Client: The target is the PH domain of human Rho GTPase-activating protein 25: RPIKMGWLKKQRSIVKNWQQRYFVLRAQQLYYYKDEEDTKPQGCMYLPGCTIKEIATNPEEAGKFVFEIIPASWDQNRMGQDSYVLMASSQAEMEEWVKFLRRVAG

The starting nanobody, numbered sequentially along its chain, is: QVQLQESGGGLVQAGGSLRLSCTTSGFTMSGYGLSWFRQAPGEEREFVGRIIGNDDSTRYADSVKGRFTISRDNAKNTFYLQMNSLKTEDTAVYYCAALDDETDTMYWGQGTQVTVSS

The predicted pose of the binder on its target:
């Protein structure tokens, strides 16, 4: 039923460190949880209209697989956040996430 | 515990100005995203603007850009919404909010009414 699920690191929007979150892509929503067994998501993103960008790594960040979900401007205004910055554990995982997210975003 | 309290709402004529205040307690503003939202009758709550507590960068909804300004005063544990060139469309209950980005928890005030008459 979920399109894709798995752990990603999510960058905090204010203090720019990284936190582990469990992500579940279901239909048009991307949910994230603090723990895999949680039944209530910490948050979610409505994906149609979002832009998904792979972020180029510099030499200091070699081996990091970072991508960004940029909400449509209406969603940015509603959520109060500019974008969501996520890090996958591998190039293959990042490519798969970006592929599915782009399909849902349109 | 985190608490937010709006003040400064009221009745104002179109073209006028009004300043809202949000007094905070139970947290340090520099660690939070500080926002204003509004809700008109029969509509969903709408983002108005935000100031980031550590670098004072701001972002505004397109509908208020150029007319509204957010600022803060750490010594008073207060942040503000300066509203200029008010329009009847700005009539709403205005809420202040603080985002804890560690837990992604949004804390809300109780709201203050702003009414813009023609």
């Amino acid at each position: 039923r979920p399109i894709k699920m798995g752990w990603l690191k999510k960058q905090r929007s204010i203090v720019k460190n990284w936190q582990q979150r469990y992500f579940v892509l279901r239909a048009q929503q991307l949910y994230y949880y603090k723990d895999e067994e949680d039944t209530k998501p910490q948050g979610c993103m409505y994906l149609p209209g979002c832009t998904i960008k792979e972020i180029a790594t510099n030499p200091e960040e070699a081996g990091k697989f970072v991508f960004e979900i940029i909400p449509a401007s209406w969603d940015q205004n509603r959520m109060g956040q500019d974008s969501y910055v996520l890090m996958a554990s591998s190039q293959a995982e990042m490519e798969e996430w970006v592929k599915f997210l782009r399909r849902v975003a349109g | 515990q985190v608490q937010l309290q709006e003040s400064g709402g009221g009745l104002v004529q179109a073209g006028g100005s009004l300043r809202l205040s949000c007094t905070t307690s139970g947290f340090t503003m520099s660690g939070y995203g500080l926002s204003w939202f509004r809700q008109a009758p029969g509509e969903e709550r709408e983002f108005v603007g935000r100031i980031i507590g550590n670098d004072d960068s701001t972002r505004y909804a397109d509908s208020v850009k150029g007319r509204f300004t957010i600022s803060r005063d750490n010594a008073k544990n207060t942040f503000y919404l300066q509203m200029n060139s008010l329009k009847t469309e700005d009539t709403a209950v205005y809420y202040c909010a603080a985002l804890d980005d560690e837990t992604d928890t949004m804390y809300w005030g109780q709201g203050t009414q702003v009414t813009v008459s023609s």

Consultant: The structures and binding changes are all computed predictions, not measurements.

Client: What's the binding verdict on tyrosine in place of the binder's Arg50, in CDR2?

Consultant: Arg50 forms a salt bridge with target Asp82 and a hydrogen bond to the backbone of Gly80. The verdict is unfavorable: weaker predicted binding. The variant has no reliable pose, but losing the charge that pairs with Asp82 is a plausible cause.

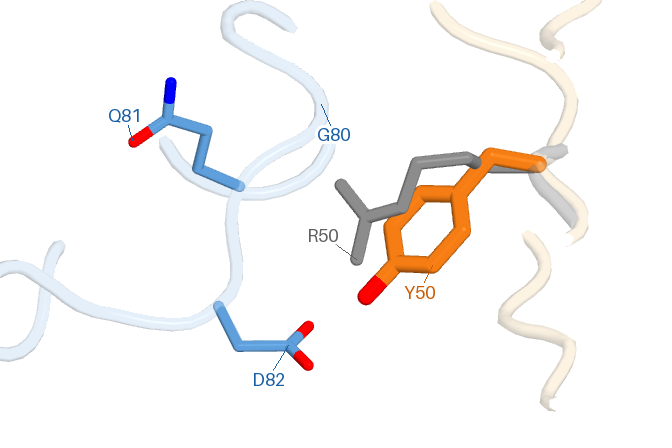
Tyrosine (orange) in place of Arg50 (gray), laid onto the earlier design's pose, with target Gly80, Gln81 and Asp82 in blue. These views use one predicted model apiece and draw its polar contacts as dashes; the discussion ignores those that don't recur across predictions.

Client: If we introduced threonine in place of that same Arg50, should we expect the binder to improve?

Consultant: No, expect a decline. The pose is again uncertain. Threonine is short and neutral, so it probably replaces neither of arginine's interactions. The starting design remains the running best.

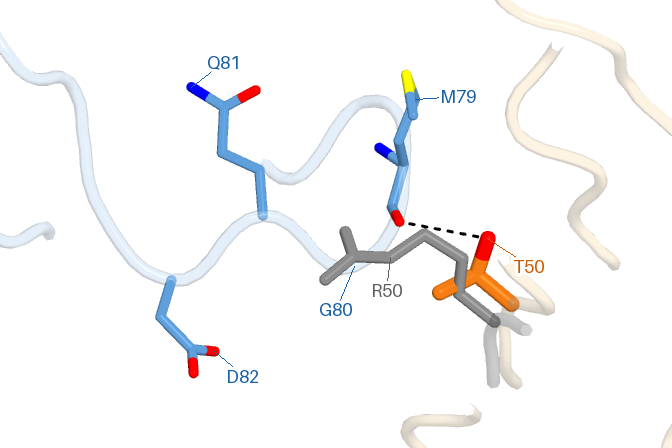
Threonine in place of Arg50, with target Met79, Gly80, Gln81 and Asp82.

Client: I'm worried leucine in place of Gly33, in CDR1, might wreck binding. Should I be?

Consultant: Gly33 only grazes target Ile14. And no, leucine is predicted to enhance binding. It packs against target Gln81, as binder Leu99 now does too. Binder Asp104 gains a salt bridge with target Arg21, while Arg50 loses its hydrogen bond to the target backbone. Leucine probably fills space that glycine leaves empty. This variant becomes the running best.

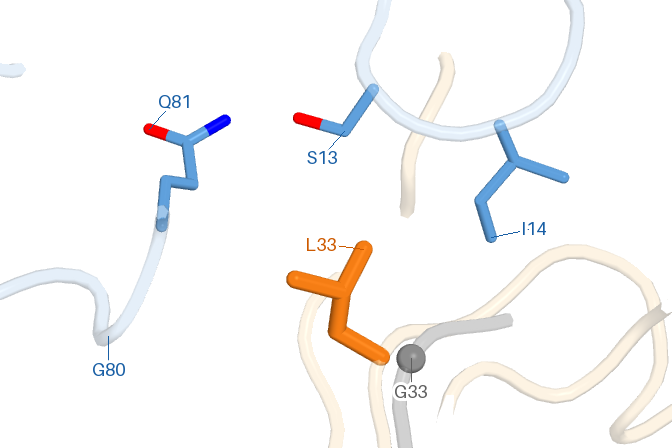
Leucine in place of Gly33, with target Ser13, Ile14, Gly80 and Gln81.

Client: With methionine in place of Asp101, in CDR3, is binding tightened or loosened?

Consultant: Asp101 lies against target Arg12 and Ile14, forms a salt bridge with Arg12, and hydrogen-bonds to the backbone of Ser13, Ile14 and Val15. Predicted binding is loosened, and greatly. No dependable pose emerges. A carboxylate suits a run of backbone NH groups beside a positive charge, and methionine presumably cannot satisfy either.

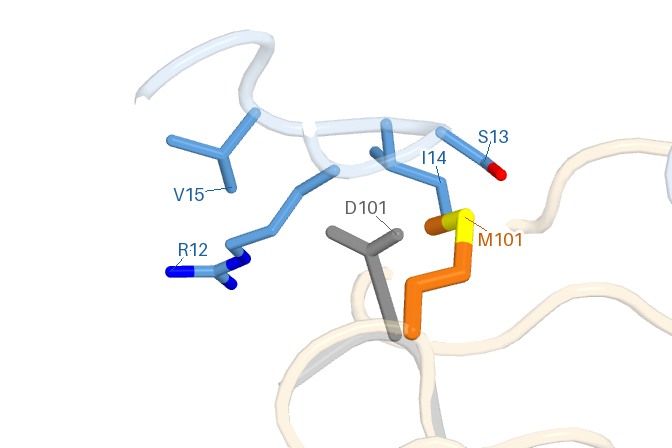
Methionine in place of Asp101, laid onto the earlier design's pose, with target Arg12, Ser13, Ile14 and Val15.

Client: Categorise asparagine in place of the binder's Tyr32: affinity-enhancing, affinity-reducing, or affinity-neutral.

Consultant: This CDR1 tyrosine just brushes target Ile14. The substitution is predicted to be strongly affinity-reducing, and the binder cannot be placed with confidence. So faint a contact doesn't explain the loss; the ring may instead support the binder's own loops.

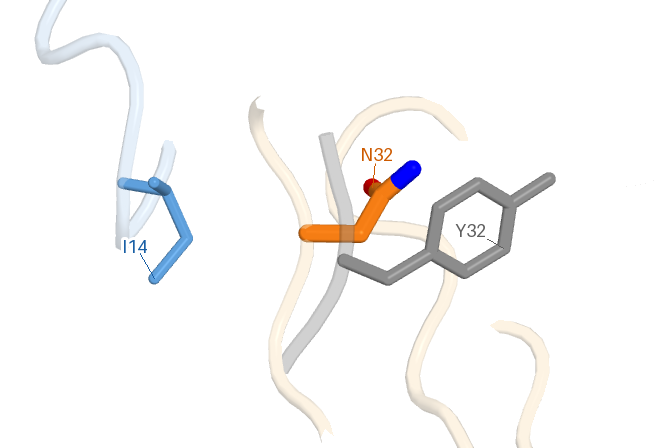
Asparagine in place of binder Tyr32, with target Ile14.

Client: Indicate whether phenylalanine in place of Leu99, in CDR3, raises, lowers, or preserves binding.

Consultant: Leu99 rests against target Met79 and Gln81. Phenylalanine lowers predicted binding. It touches the same residues, so the contacts offer no clear reason, though a rigid ring may fit less comfortably there.

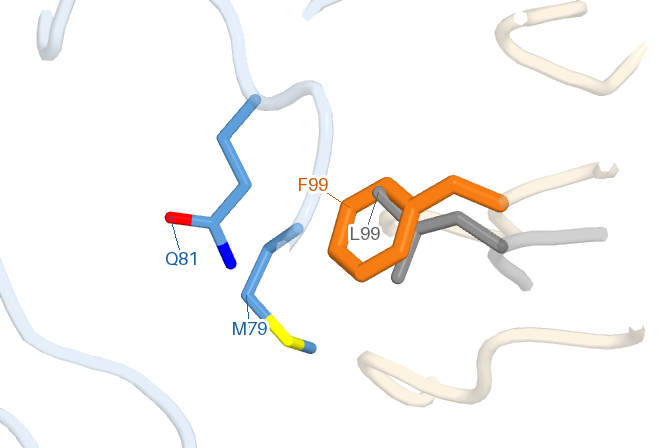
Phenylalanine in place of Leu99, with target Met79 and Gln81.

Client: What's the verdict on aspartate in place of Thr103, also in CDR3?

Consultant: Thr103 hydrogen-bonds through its backbone to target Gln42. The verdict is indifferent: no real change in predicted binding. Aspartate keeps that bond, which probably depends little on the side chain. The running best retains threonine.

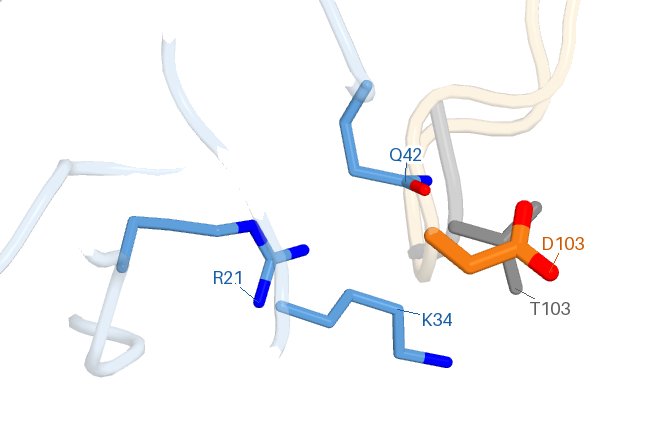
Aspartate in place of Thr103, with target Arg21, Lys34 and Gln42.

Client: If we put isoleucine in place of binder Tyr32, with its light touch on target Ile14, should we expect an improvement?

Consultant: No, expect a decline. Isoleucine also skims Ile14, but the binder's Phe47 and Arg59 lose their packing against target Trp74, and its Glu102 no longer packs against target Arg12. These distant losses suggest an effect on how the binder sits.

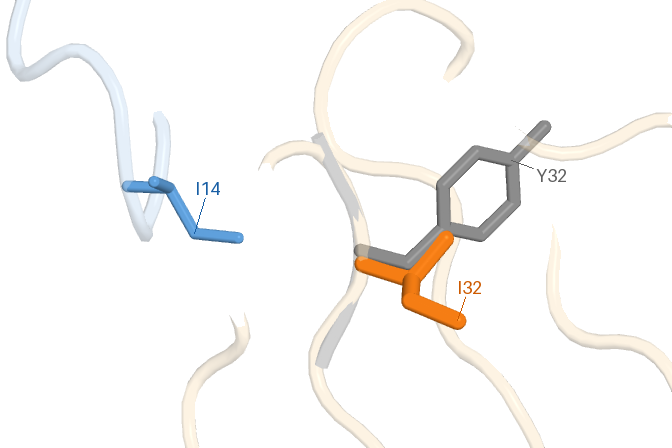
Isoleucine in place of binder Tyr32, with target Ile14.

Client: I'm worried about valine in place of Asp101, the binder residue that holds the target loop from Arg12 to Val15. Should I be?

Consultant: Yes, binding is predicted to worsen sharply, with no trustworthy pose. Valine is near aspartate in size but nonpolar, so the likely cause is losing the salt bridge and the hydrogen bonds to that loop.

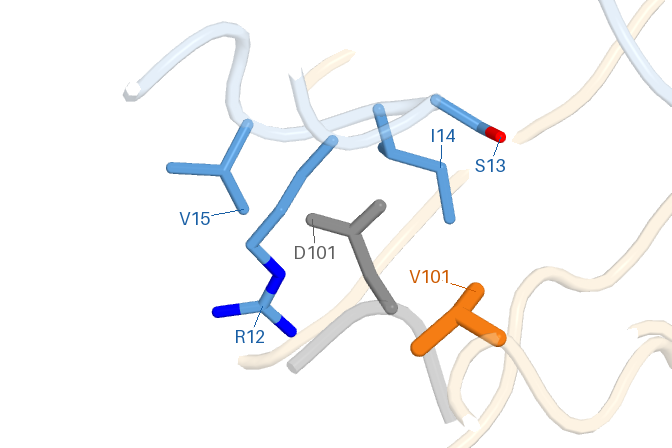
Valine in place of Asp101, with target Arg12, Ser13, Ile14 and Val15.

Client: With leucine in place of binder Tyr32, at the edge of target Ile14, is binding tightened or loosened?

Consultant: Loosened, by the look of the prediction. Contact with Ile14 stays marginal. Binder Phe37 gains packing and Glu44 a salt bridge, both with target Arg78, but binder Leu33 comes away from target Gln81. Hydrophobicity alone apparently cannot stand in for the tyrosine.

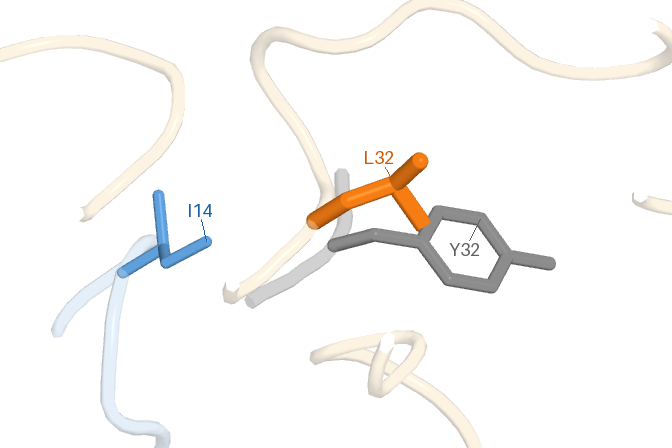
Leucine in place of binder Tyr32, with target Ile14.

Client: How would you categorise glutamate in place of binder Asp101: enhancing, reducing, or neutral for affinity?

Consultant: The aspartate pairs with target Arg12 and bonds to the backbone from Ser13 to Val15. Glutamate is affinity-reducing in the model. It packs against Arg12 and Ser13 and hydrogen-bonds to Ser13 and Gln81, but loses the salt bridge and the bonds to Ile14 and Val15. Binder Glu102 picks up bonds to target Arg12 and Gln19, and binder Asp104 meets target Gln42. Keeping the charge seems to soften the loss relative to methionine or valine, but the extra carbon probably misplaces the carboxylate.

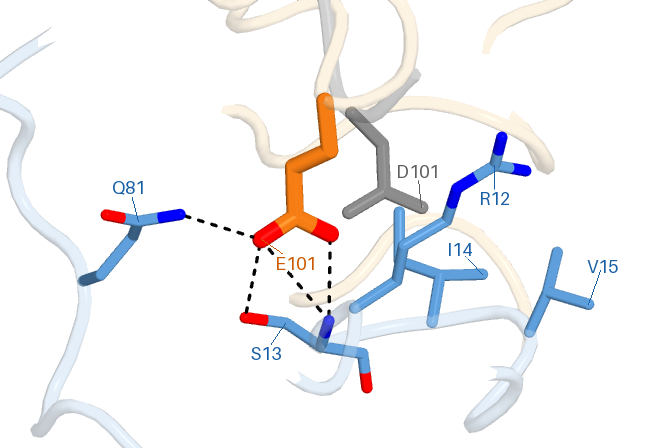
Glutamate in place of Asp101, with target Arg12, Ser13, Ile14, Val15 and Gln81.

Client: Does glycine in place of binder Arg50 raise, lower, or preserve binding?

Consultant: In the running best, Arg50 still has its salt bridge with target Asp82. Glycine lowers predicted binding a great deal and makes no lasting contact. Binder Leu99 loses target Gln81, and binder Glu102 its backbone bond to target Arg21. New packing, of binder Leu33 on target Ser13 and binder Phe37 and Phe47 on target Met79, doesn't compensate. As with tyrosine and threonine, the missing charge is the likely problem.

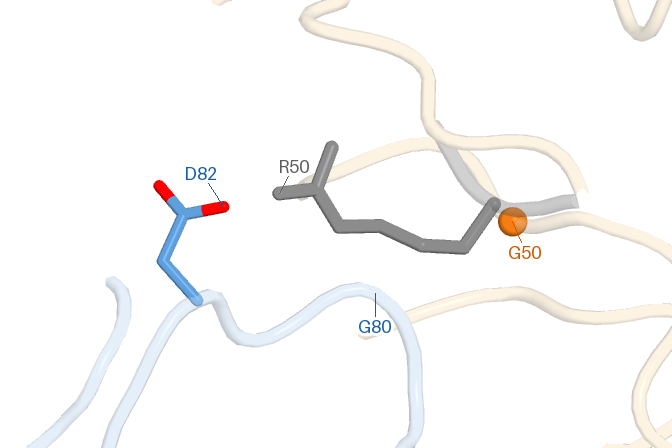
Glycine in place of Arg50, with target Gly80 and Asp82.

Client: What's the binding verdict on arginine in place of binder Leu99, which lies against target Met79 and Gln81?

Consultant: Favorable: stronger predicted binding. The pose shifts, and Arg99 itself has no consistent target contact. Binder Leu33 trades target Gln81 for Ser13. Binder Phe47 and Arg59 leave target Trp74 and hydrogen-bond to the backbone of Arg78 and Gly80, respectively. The gain may come from this reseating, though the contacts don't settle it. Arg99 joins Leu33 in the running best.

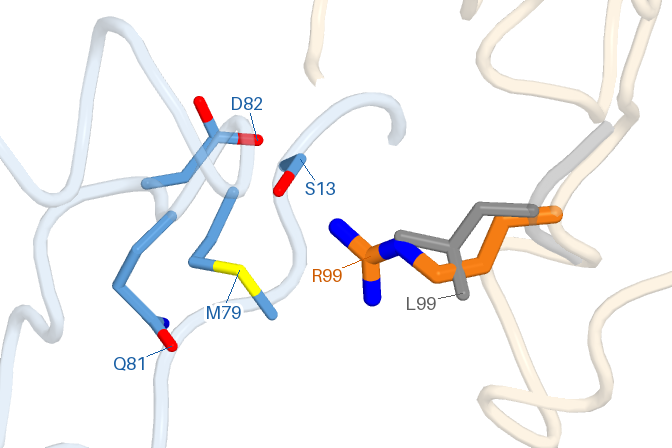
Arginine in place of Leu99, with target Ser13, Met79, Gln81 and Asp82.

Client: If we introduced asparagine in place of Ile52, in CDR2, should we expect the binder to improve?

Consultant: Ile52 packs against target Ile14. Yes, improvement is expected. Asparagine only brushes Ser13 and Ile14, and the pose shifts again. Binder Phe47 and Arg59 return to target Trp74 and give up their new hydrogen bonds, binder Phe37 meets target Arg78, and binder Ala61 leaves target Asn77. A polar residue here may let the other contacts settle better. Asn52 is carried into the running best.

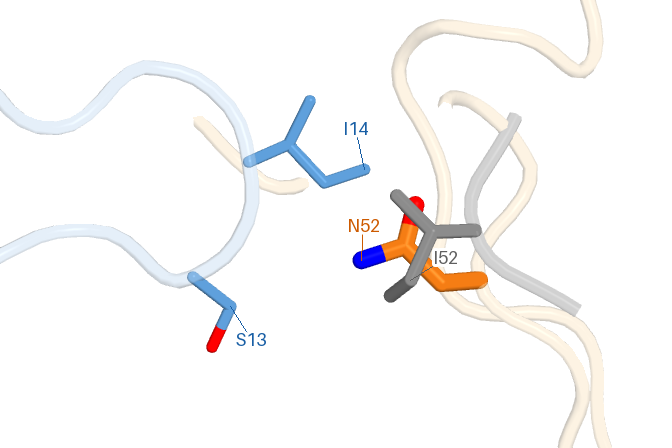
Asparagine in place of Ile52, with target Ser13 and Ile14.

Client: Should I worry that valine in place of binder Leu33 might wreck binding?

Consultant: Leu33 now sits against target Ser13 and Ile14. Yes, binding is predicted to worsen greatly. Valine reaches only Ile14. Binder Arg99, which in the running best now hydrogen-bonds to the target's Tyr32 and Gln42 backbone, switches to Ser13 and Gln81. Binder Asp104 loses its packing with Gln42, and binder Glu46 comes near the like charge of target Asp75. Valine, like glycine, probably lacks the reach this position needs.

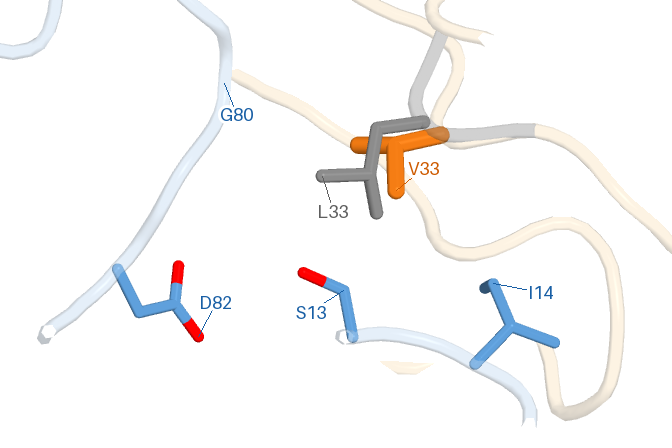
Valine in place of Leu33, with target Ser13, Ile14, Gly80 and Asp82.

Client: With aspartate in place of Glu102, in CDR3, is binding tightened or loosened?

Consultant: Glu102 leans on target Arg12, and its backbone hydrogen-bonds to Gln19 and Arg21. Seemingly neither, going by the prediction. Aspartate keeps those contacts and adds a salt bridge with Arg12 and a hydrogen bond to Gln19, while the backbone of binder Asp101 also bonds to Arg12. The new bonds may only repay the cost of shedding water. Glu102 stays.

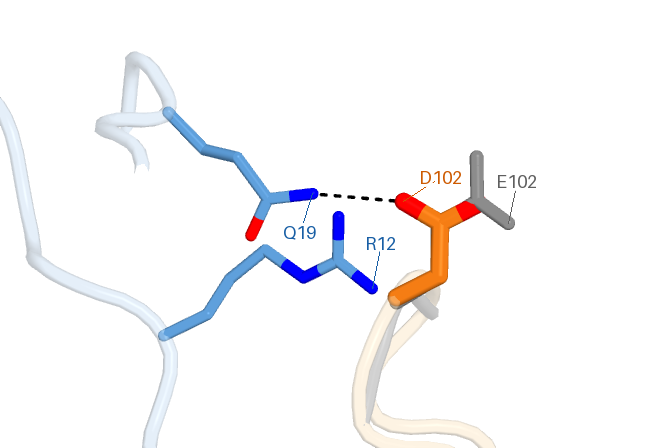
Aspartate in place of Glu102, with target Arg12 and Gln19.

Client: Which design comes out best overall?

Consultant: The one with leucine in place of Gly33, asparagine in place of Ile52 and arginine in place of Leu99. It is predicted to bind far better than the start, with a confidently modelled interface: QVQLQESGGGLVQAGGSLRLSCTTSGFTMSGYLLSWFRQAPGEEREFVGRINGNDDSTRYADSVKGRFTISRDNAKNTFYLQMNSLKTEDTAVYYCAARDDETDTMYWGQGTQVTVSS

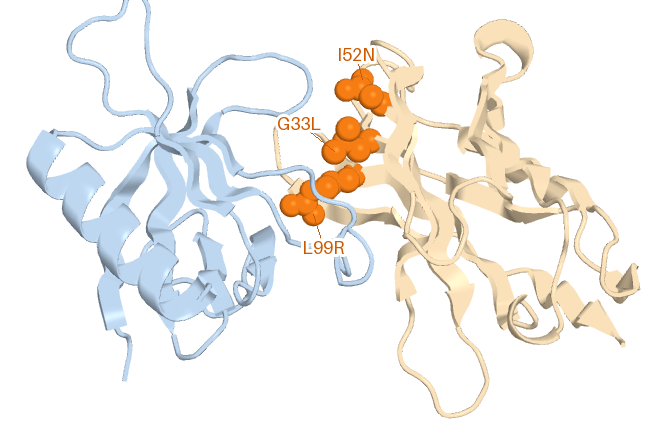
The whole final complex, with the target pale blue, the binder pale orange and the side chains that differ from the start as orange spheres.

Client: So what does this target want from a binder?

Consultant: The predictions favor charged anchors on two target loops. Binder position 101 wants aspartate, for target Arg12 and the backbone from Ser13 to Val15. Position 50 wants arginine, which joins binder Arg59 in pairing with target Asp82. Around those anchors, they favor leucine's reach at 33, asparagine over isoleucine at 52, tyrosine at 32 and arginine at 99. In the best design, Arg99 hydrogen-bonds to the target's Tyr32 and the backbone of Gln42 and Met79.

Binder Asp104 also engages target Arg21 and Tyr32, and framework residues Phe37, Glu44 and Phe47 meet the target loop around Trp74 and Arg78, though no variant tests them. Positions 102 and 103 bond through their backbones and accept aspartate without predicted gain. The predictions argue against removing either anchor's charge, lengthening Asp101, shortening Leu33, putting phenylalanine at 99, or giving up the binder's Tyr32 just because it makes so little contact.